# Redesigning a nanobody against a bacterial ferritin-like domain-containing protein

Target sequence: MPAVTPKPVKTSDEAEDMLRFDLENEKETIRNYRRRIKQADELNEFALGEDLREILRDEQDHLNALATALGIDTPDPGIAD

Starting nanobody (both chains are numbered sequentially): QVQLQESGGGLVQPGGSLRLSCAASGSVSSIRRIGWYRQAPGKQREQVATIYGNVFTDYADSVKGRFTISRDNAKNTVYLQMNSLKPEDTAVYYCNALYKVSRRSRGDSWGQGTQVTVSS

Predicted starting complex, target first:
Amino acid sequence: MPAVTPKPVKTSDEAEDMLRFDLENEKETIRNYRRRIKQADELNEFALGEDLREILRDEQDHLNALATALGIDTPDPGIAD
Amino acid sequence: QVQLQESGGGLVQPGGSLRLSCAASGSVSSIRRIGWYRQAPGKQREQVATIYGNVFTDYADSVKGRFTISRDNAKNTVYLQMNSLKPEDTAVYYCNALYKVSRRSRGDSWGQGTQVTVSS
Repeated sequence: MPAVTPKPVKTSDEAEDMLRFDLENEKETIRNYRRRIKQADELNEFALGEDLREILRDEQDHLNALATALGIDTPDPGIAD
Repeated sequence: QVQLQESGGGLVQPGGSLRLSCAASGSVSSIRRIGWYRQAPGKQREQVATIYGNVFTDYADSVKGRFTISRDNAKNTVYLQMNSLKPEDTAVYYCNALYKVSRRSRGDSWGQGTQVTVSS
């Protein structure tokens, strides 16, 4: 992207804070999907579990994109909490 | 394709109650996730309450114990019962549905939003 013109990254202390907030929200979202997938398996709700796994894949992609925007390695959200 | 229509917003006093409705139409059998988000002025949209299939419900911590999401399958309508309302609940509330398009493709639909104002 042209480095200087459309959006100054440095006015973007606010933008960086929003990205960090979004990153933490995305980690929590992924943990919740991981928990619900385990619960779906325990209830033999395999069709629901398949749907949740498909959604989780999209959320993992979003987490990767947020980490890239922040210039960090993608964190592991975990599963328990 | 799924279309969503919200209703039930309004002005209430702190401690009051409102019930929001979200009527779904179109390919309603393709819905995999449906629920409520809200956005206050100057803030990012946040999840409020969500139903996954007909099995699980999730709530934001800030509304647990005060809000209840429910579903009427005969009417293809999802409700959000909001009790003990606080000024901090003031926002535009949006219904959102995630639906399956194909094995590897999903879409989502948003309603137009309904304003909830809790006067201090």

All structures and binding effects here are predicted by computation, not measured in a laboratory.

## 1. Is Y52R/L98F likely to harm binding?

Result: Yes, likely harmful. The binder gains a positive charge in CDR2 and an aromatic ring in CDR3. Neither this variant nor the starting design settles into a reliable pose, so contacts cannot explain the decline.

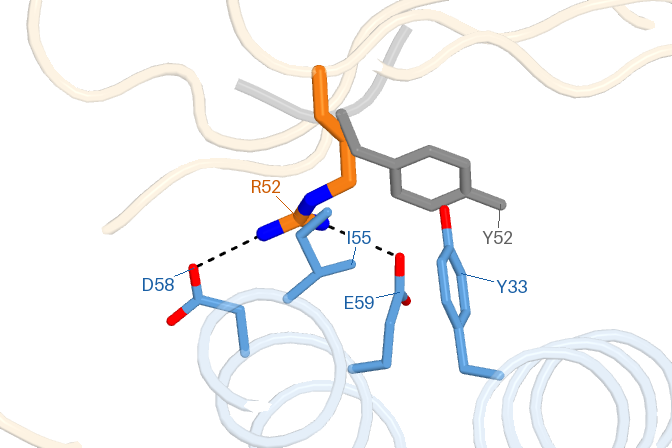
Y52R near target Y33, I55, D58 and E59, with the old binder overlaid on the new pose (old side chain gray, new orange, target blue). Here and below, any dashes link polar atoms that lie close in one sampled model; the text goes by what most predictions agree on, which may be fewer bonds.

## 2. Is R32K/F56Q harmful or helpful to the complex?

Result: Neither; predicted to be roughly neutral. In CDR1, K32 forms a salt bridge with target D58, while Q56 in CDR2 rests against target I55. The starting pose is too uncertain for comparison, and the starting design stays.

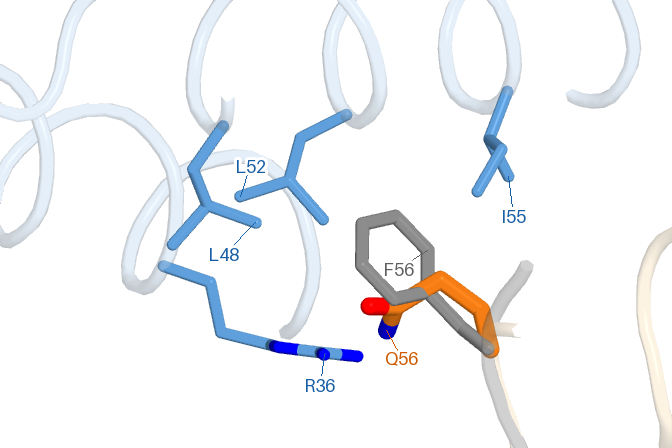
F56Q near target R36, L48, L52 and I55, with the old binder overlaid on the new pose.

## 3. Is predicted binding worse or better with R33V/Y52T/R106Y?

Result: Better. Y106 in CDR3 hydrogen-bonds to target D51 and E54 and packs against E54 and I55, a job suited to a hydroxyl on an aromatic ring. The smaller V33 (CDR1) only grazes target Y33, as T52 (CDR2) does target L48 and L52. Their separate contributions are unknown, and all three carry forward.

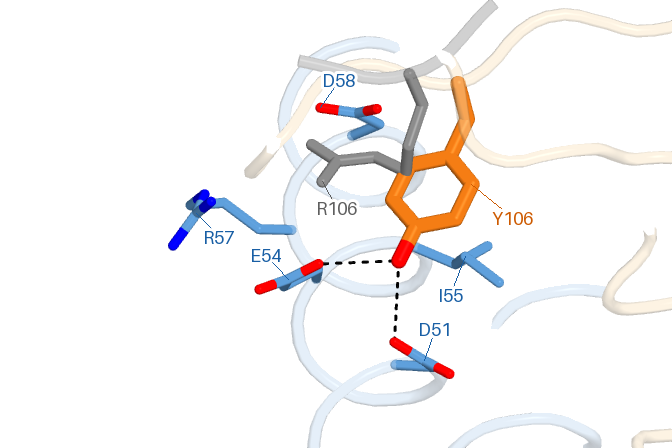
R106Y with target D51, E54, I55, R57 and D58.

## 4. Does R104G/D108S leave binding better or worse than in the best design so far?

Result: Better, by prediction. In CDR3, R104 presses against target R57, pairing two positive charges. Glycine removes that likely repulsion and hydrogen-bonds to target E54 through its backbone, while Y106 gains a bond to the backbone of target D51. Position 108 makes no lasting contact either way. Both substitutions are kept.

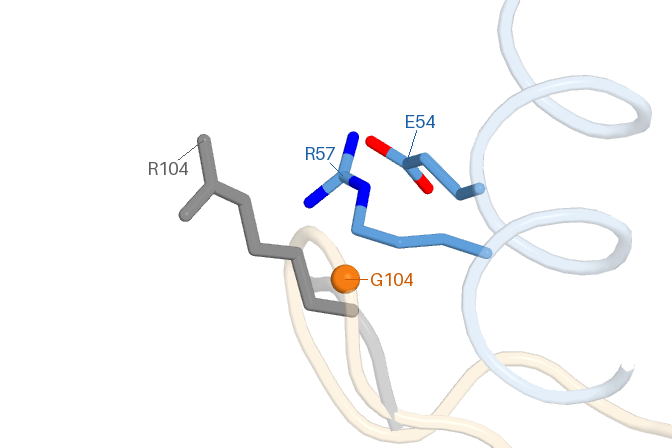
R104G with target E54 and R57.

## 5. Is R32L/G104R a stronger binder than the best design so far?

Result: No, predicted to be weaker. L32 still touches target D51 but loses arginine's salt bridge to it. R104 keeps the backbone bond to target E54 but brings positive charge back beside target R57. Either could contribute.

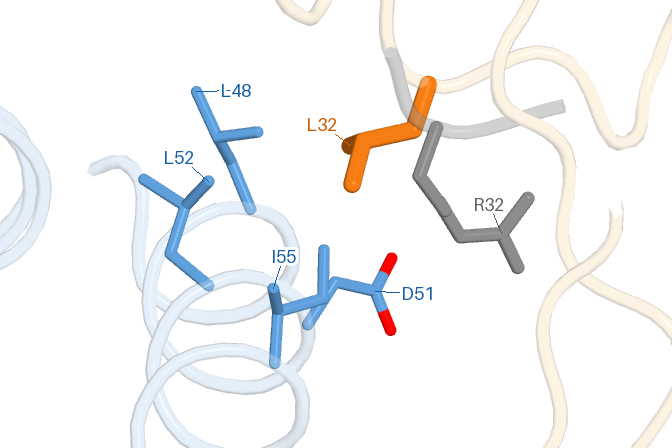
R32L with target L48, D51, L52 and I55.

## 6. Is V55I/F56Y/D58Y likely to harm binding?

Result: Yes, likely very harmful. Beforehand, these CDR2 residues have distinct jobs: V55 touches target L48, F56 nestles among target R36, Q39, A40, L43 and L48, and D58 forms salt bridges with target R35 and R36. The variant gives up that negative charge and has no dependable pose.

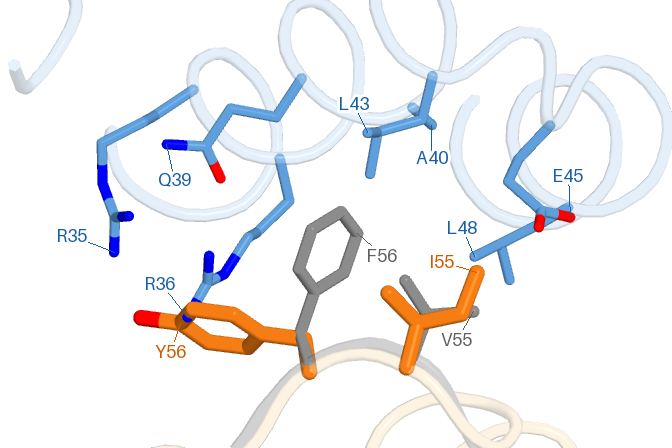
F56Y and V55I overlaid on the earlier pose, with target R35, R36, Q39, A40, L43, E45 and L48.

## 7. Is F56Y/L98K harmful or helpful to the complex?

Result: Predicted to be very harmful. The pose again becomes uncertain. Tyrosine's hydroxyl may fit poorly in the partly hydrophobic site of F56, and lysine puts a charge where L98 packs against target I55. Both variants containing F56Y fare badly, though neither isolates it.

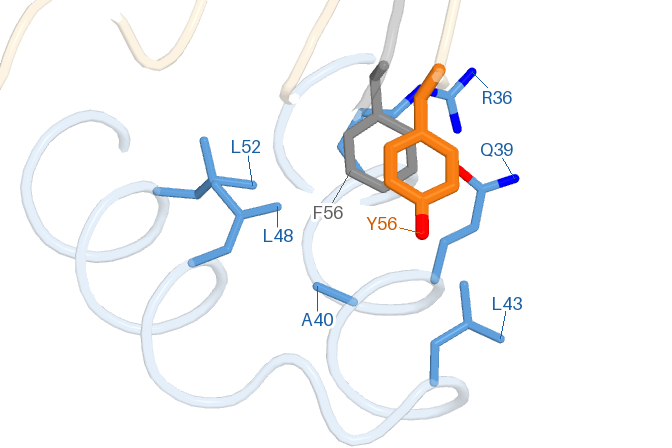
F56Y with target R36, Q39, A40, L43, L48 and L52.

## 8. Is predicted binding worse or better with R32L/L98T?

Result: Worse. L32 lies against target D51 and I55, without the salt bridge. The shorter T98 hardly reaches target I55, which L98 packs against, and apparently gains nothing in exchange in this design.

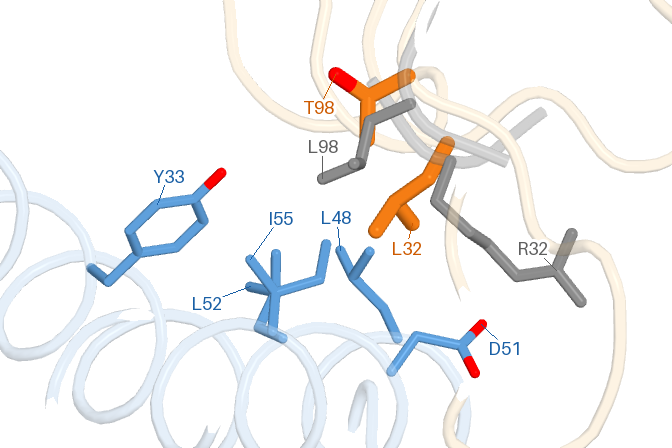
R32L and L98T with target Y33, L48, D51, L52 and I55.

## 9. Does R32L/D58S/L98I leave binding better or worse?

Result: Worse, by prediction. The binder loses its salt bridges from R32 to target D51 and from D58 to target R35 and R36, with S58 offering only a hydrogen bond to R35. I98 just brushes target Y33 and I55. The pose shifts, adding contacts with target R36 but drawing V55 and F56 off target L48.

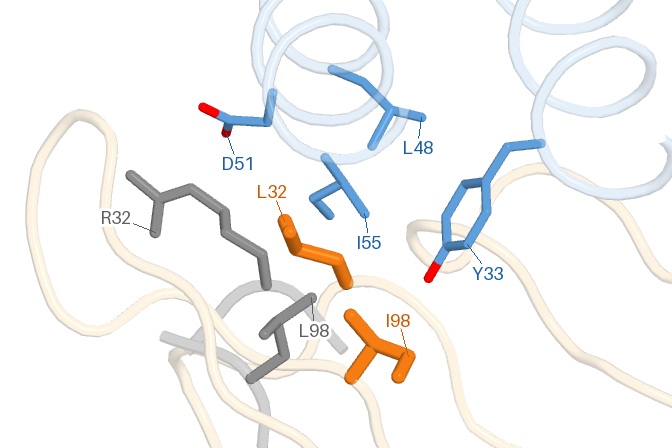
R32L and L98I with target Y33, L48, D51 and I55.

## 10. Is R32L/L98H a stronger binder than the best design so far?

Result: Yes, predicted to be stronger. H98 keeps leucine's packing on target I55, and its polar ring also packs against and hydrogen-bonds to target Y33. In a shifted pose, binder V33 and Y37 engage target R36, while T57 and D58 lose their bonds to it.

L32 again gives up the salt bridge to target D51. Only position 98 differs from variant 8, so histidine accounts for the advantage over that variant. Both substitutions carry forward.

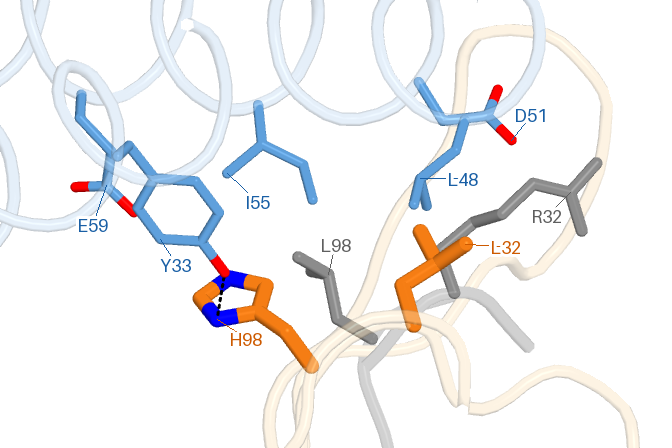
L98H and R32L with target Y33, L48, D51, I55 and E59.

## 11. Is V55L/H98T likely to harm binding?

Result: No, likely beneficial. T98 preserves the hydrogen bond to target Y33 without histidine's packing. L55 touches target E45, as valine does, and the backbone of binder T57 gains a bond to target Q39 while binder D58 loses one.

This design differs from variant 8 only by V55L, so leucine matters here, perhaps by changing how CDR2 sits. It becomes the best design so far.

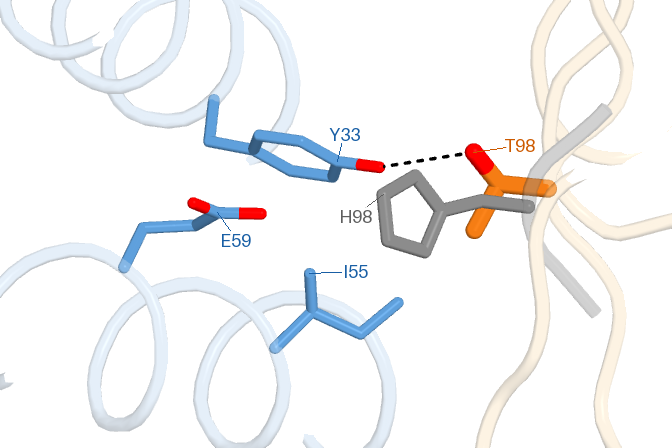
H98T with target Y33, I55 and E59.

## 12. Is L32E/L55V/F56D harmful or helpful to the complex?

Result: Predicted to be very harmful. No reliable pose remains. Besides shortening L55, the variant puts a negative charge where L32 skims target L48, D51 and I55, and another in place of the ring packed against target A40 and L43. Repulsion from D51 and lost hydrophobic packing are both plausible causes.

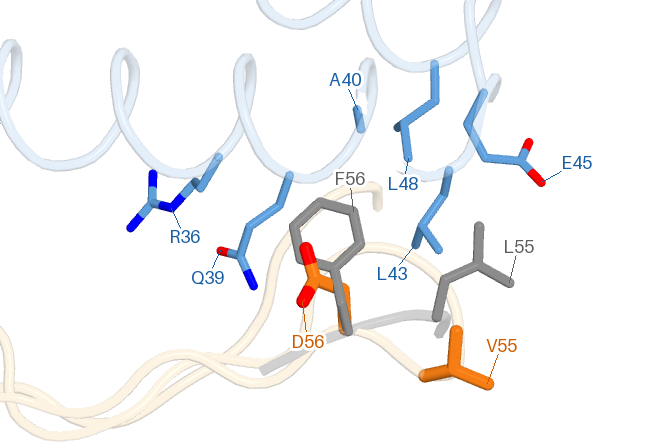
F56D and L55V overlaid on the earlier pose, with target R36, Q39, A40, L43, E45 and L48.

## 13. Is predicted binding worse or better with T50L/T52A/F56I?

Result: Much worse. In CDR2, A52 loses most of threonine's packing on target L48 and L52. I56 reaches the same residues as phenylalanine, though perhaps less snugly, and position 50 still only grazes target R36. Binder V33 and Y37 also lose their hold on that arginine.

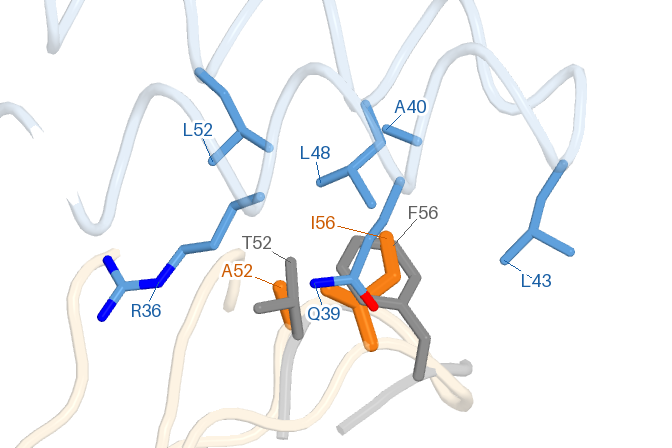
F56I and T52A with target R36, Q39, A40, L43, L48 and L52.

## 14. Does L32F/T98D leave binding better or worse?

Result: Much worse, by prediction. F32 adds packing on target L52 and I55, and D98 keeps the hydrogen bond to target Y33, so local contacts do not explain the drop. Aspartate's charge may be costly near hydrophobic target I55, and binder Q47 loses a backbone bond to target E28.

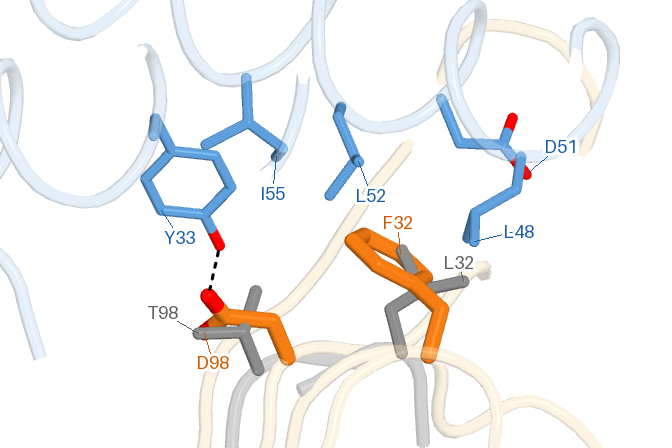
L32F and T98D with target Y33, L48, D51, L52 and I55.

## 15. Is T52S/T98I a stronger binder than the best design so far?

Result: No, predicted to be much weaker. Without threonine's methyl group, S52 loses target L52 and only grazes L48 and R36. I98 has no hydroxyl to bond with target Y33. Either loss could matter.

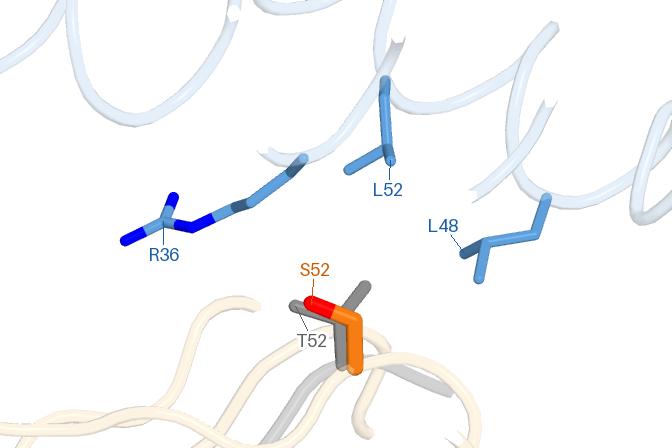
T52S with target R36, L48 and L52.

## 16. Is D58F/Y106S likely to harm binding?

Result: Yes, likely very harmful. Phenylalanine cannot replace the salt bridge from binder D58 to target R35, and serine is probably too short to span target D51, E54 and I55 as Y106 does. The model finds no dependable pose.

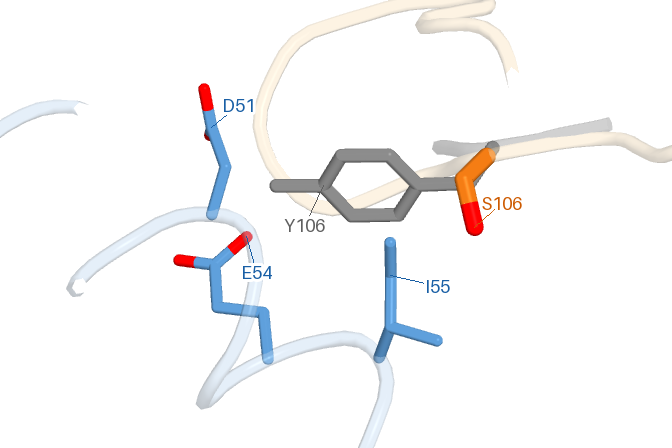
Y106S overlaid on the earlier pose, with target D51, E54 and I55.

## 17. Is D58Q/Y106K harmful or helpful to the complex?

Result: Predicted to be very harmful. Q58 hydrogen-bonds to target R36 but gives up the salt bridge to R35. K106 touches target I55 yet, despite its positive charge, replaces neither of tyrosine's bonds to target D51 and E54. New bonds from binder T50 and T52 to R36 apparently fail to compensate.

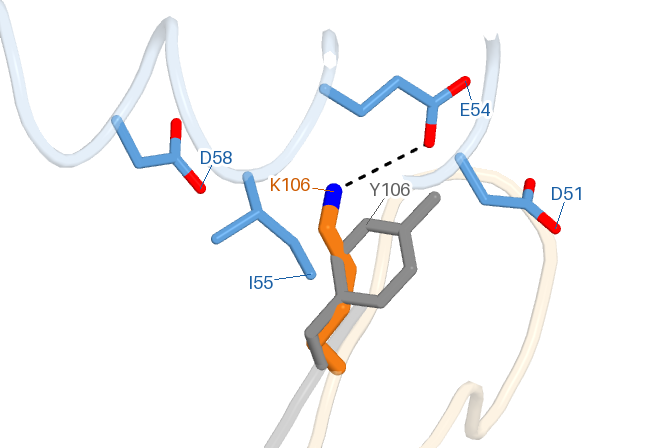
Y106K with target D51, E54, I55 and D58.

## What this target wants from a binder

Variant 11 is the best overall, with a confidently modelled interface and far better predicted binding than the start. It carries R32L/R33V/Y52T/V55L/L98T/R104G/R106Y/D108S.

Final sequence: QVQLQESGGGLVQPGGSLRLSCAASGSVSSILVIGWYRQAPGKQREQVATITGNLFTDYADSVKGRFTISRDNAKNTVYLQMNSLKPEDTAVYYCNATYKVSRGSYGSSWGQGTQVTVSS

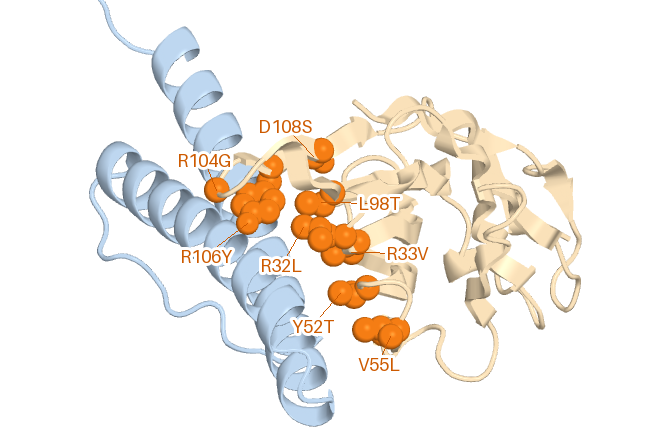
The final complex, with the target pale blue, the binder pale orange and side chains that differ from the start as orange spheres.

The predictions favor hydrophobic packing surrounded by well-placed polar groups on this mostly helical site, although most substitutions are tested only in combination. In CDR2, that means phenylalanine at 56 against target R36, Q39, A40 and L43, threonine at 52 against target L48 and L52, leucine at 55, and aspartate at 58 opposite target R35.

In CDR3, they favor tyrosine at 106 across target D51, E54 and I55, glycine at 104, and an uncharged hydrogen-bonding partner for target Y33 at 98: histidine, or threonine when paired with L55. Binder K100, never varied, forms a salt bridge with target D51. Binder V33 and the framework's Y37 and Q47 surround target R36, while framework Q44 reaches target F21, E24 and N25.

The predictions argue against positive charge near target R57, either charge at binder 98, shrinking T52, and replacing F56, D58 or Y106 once this pose is established.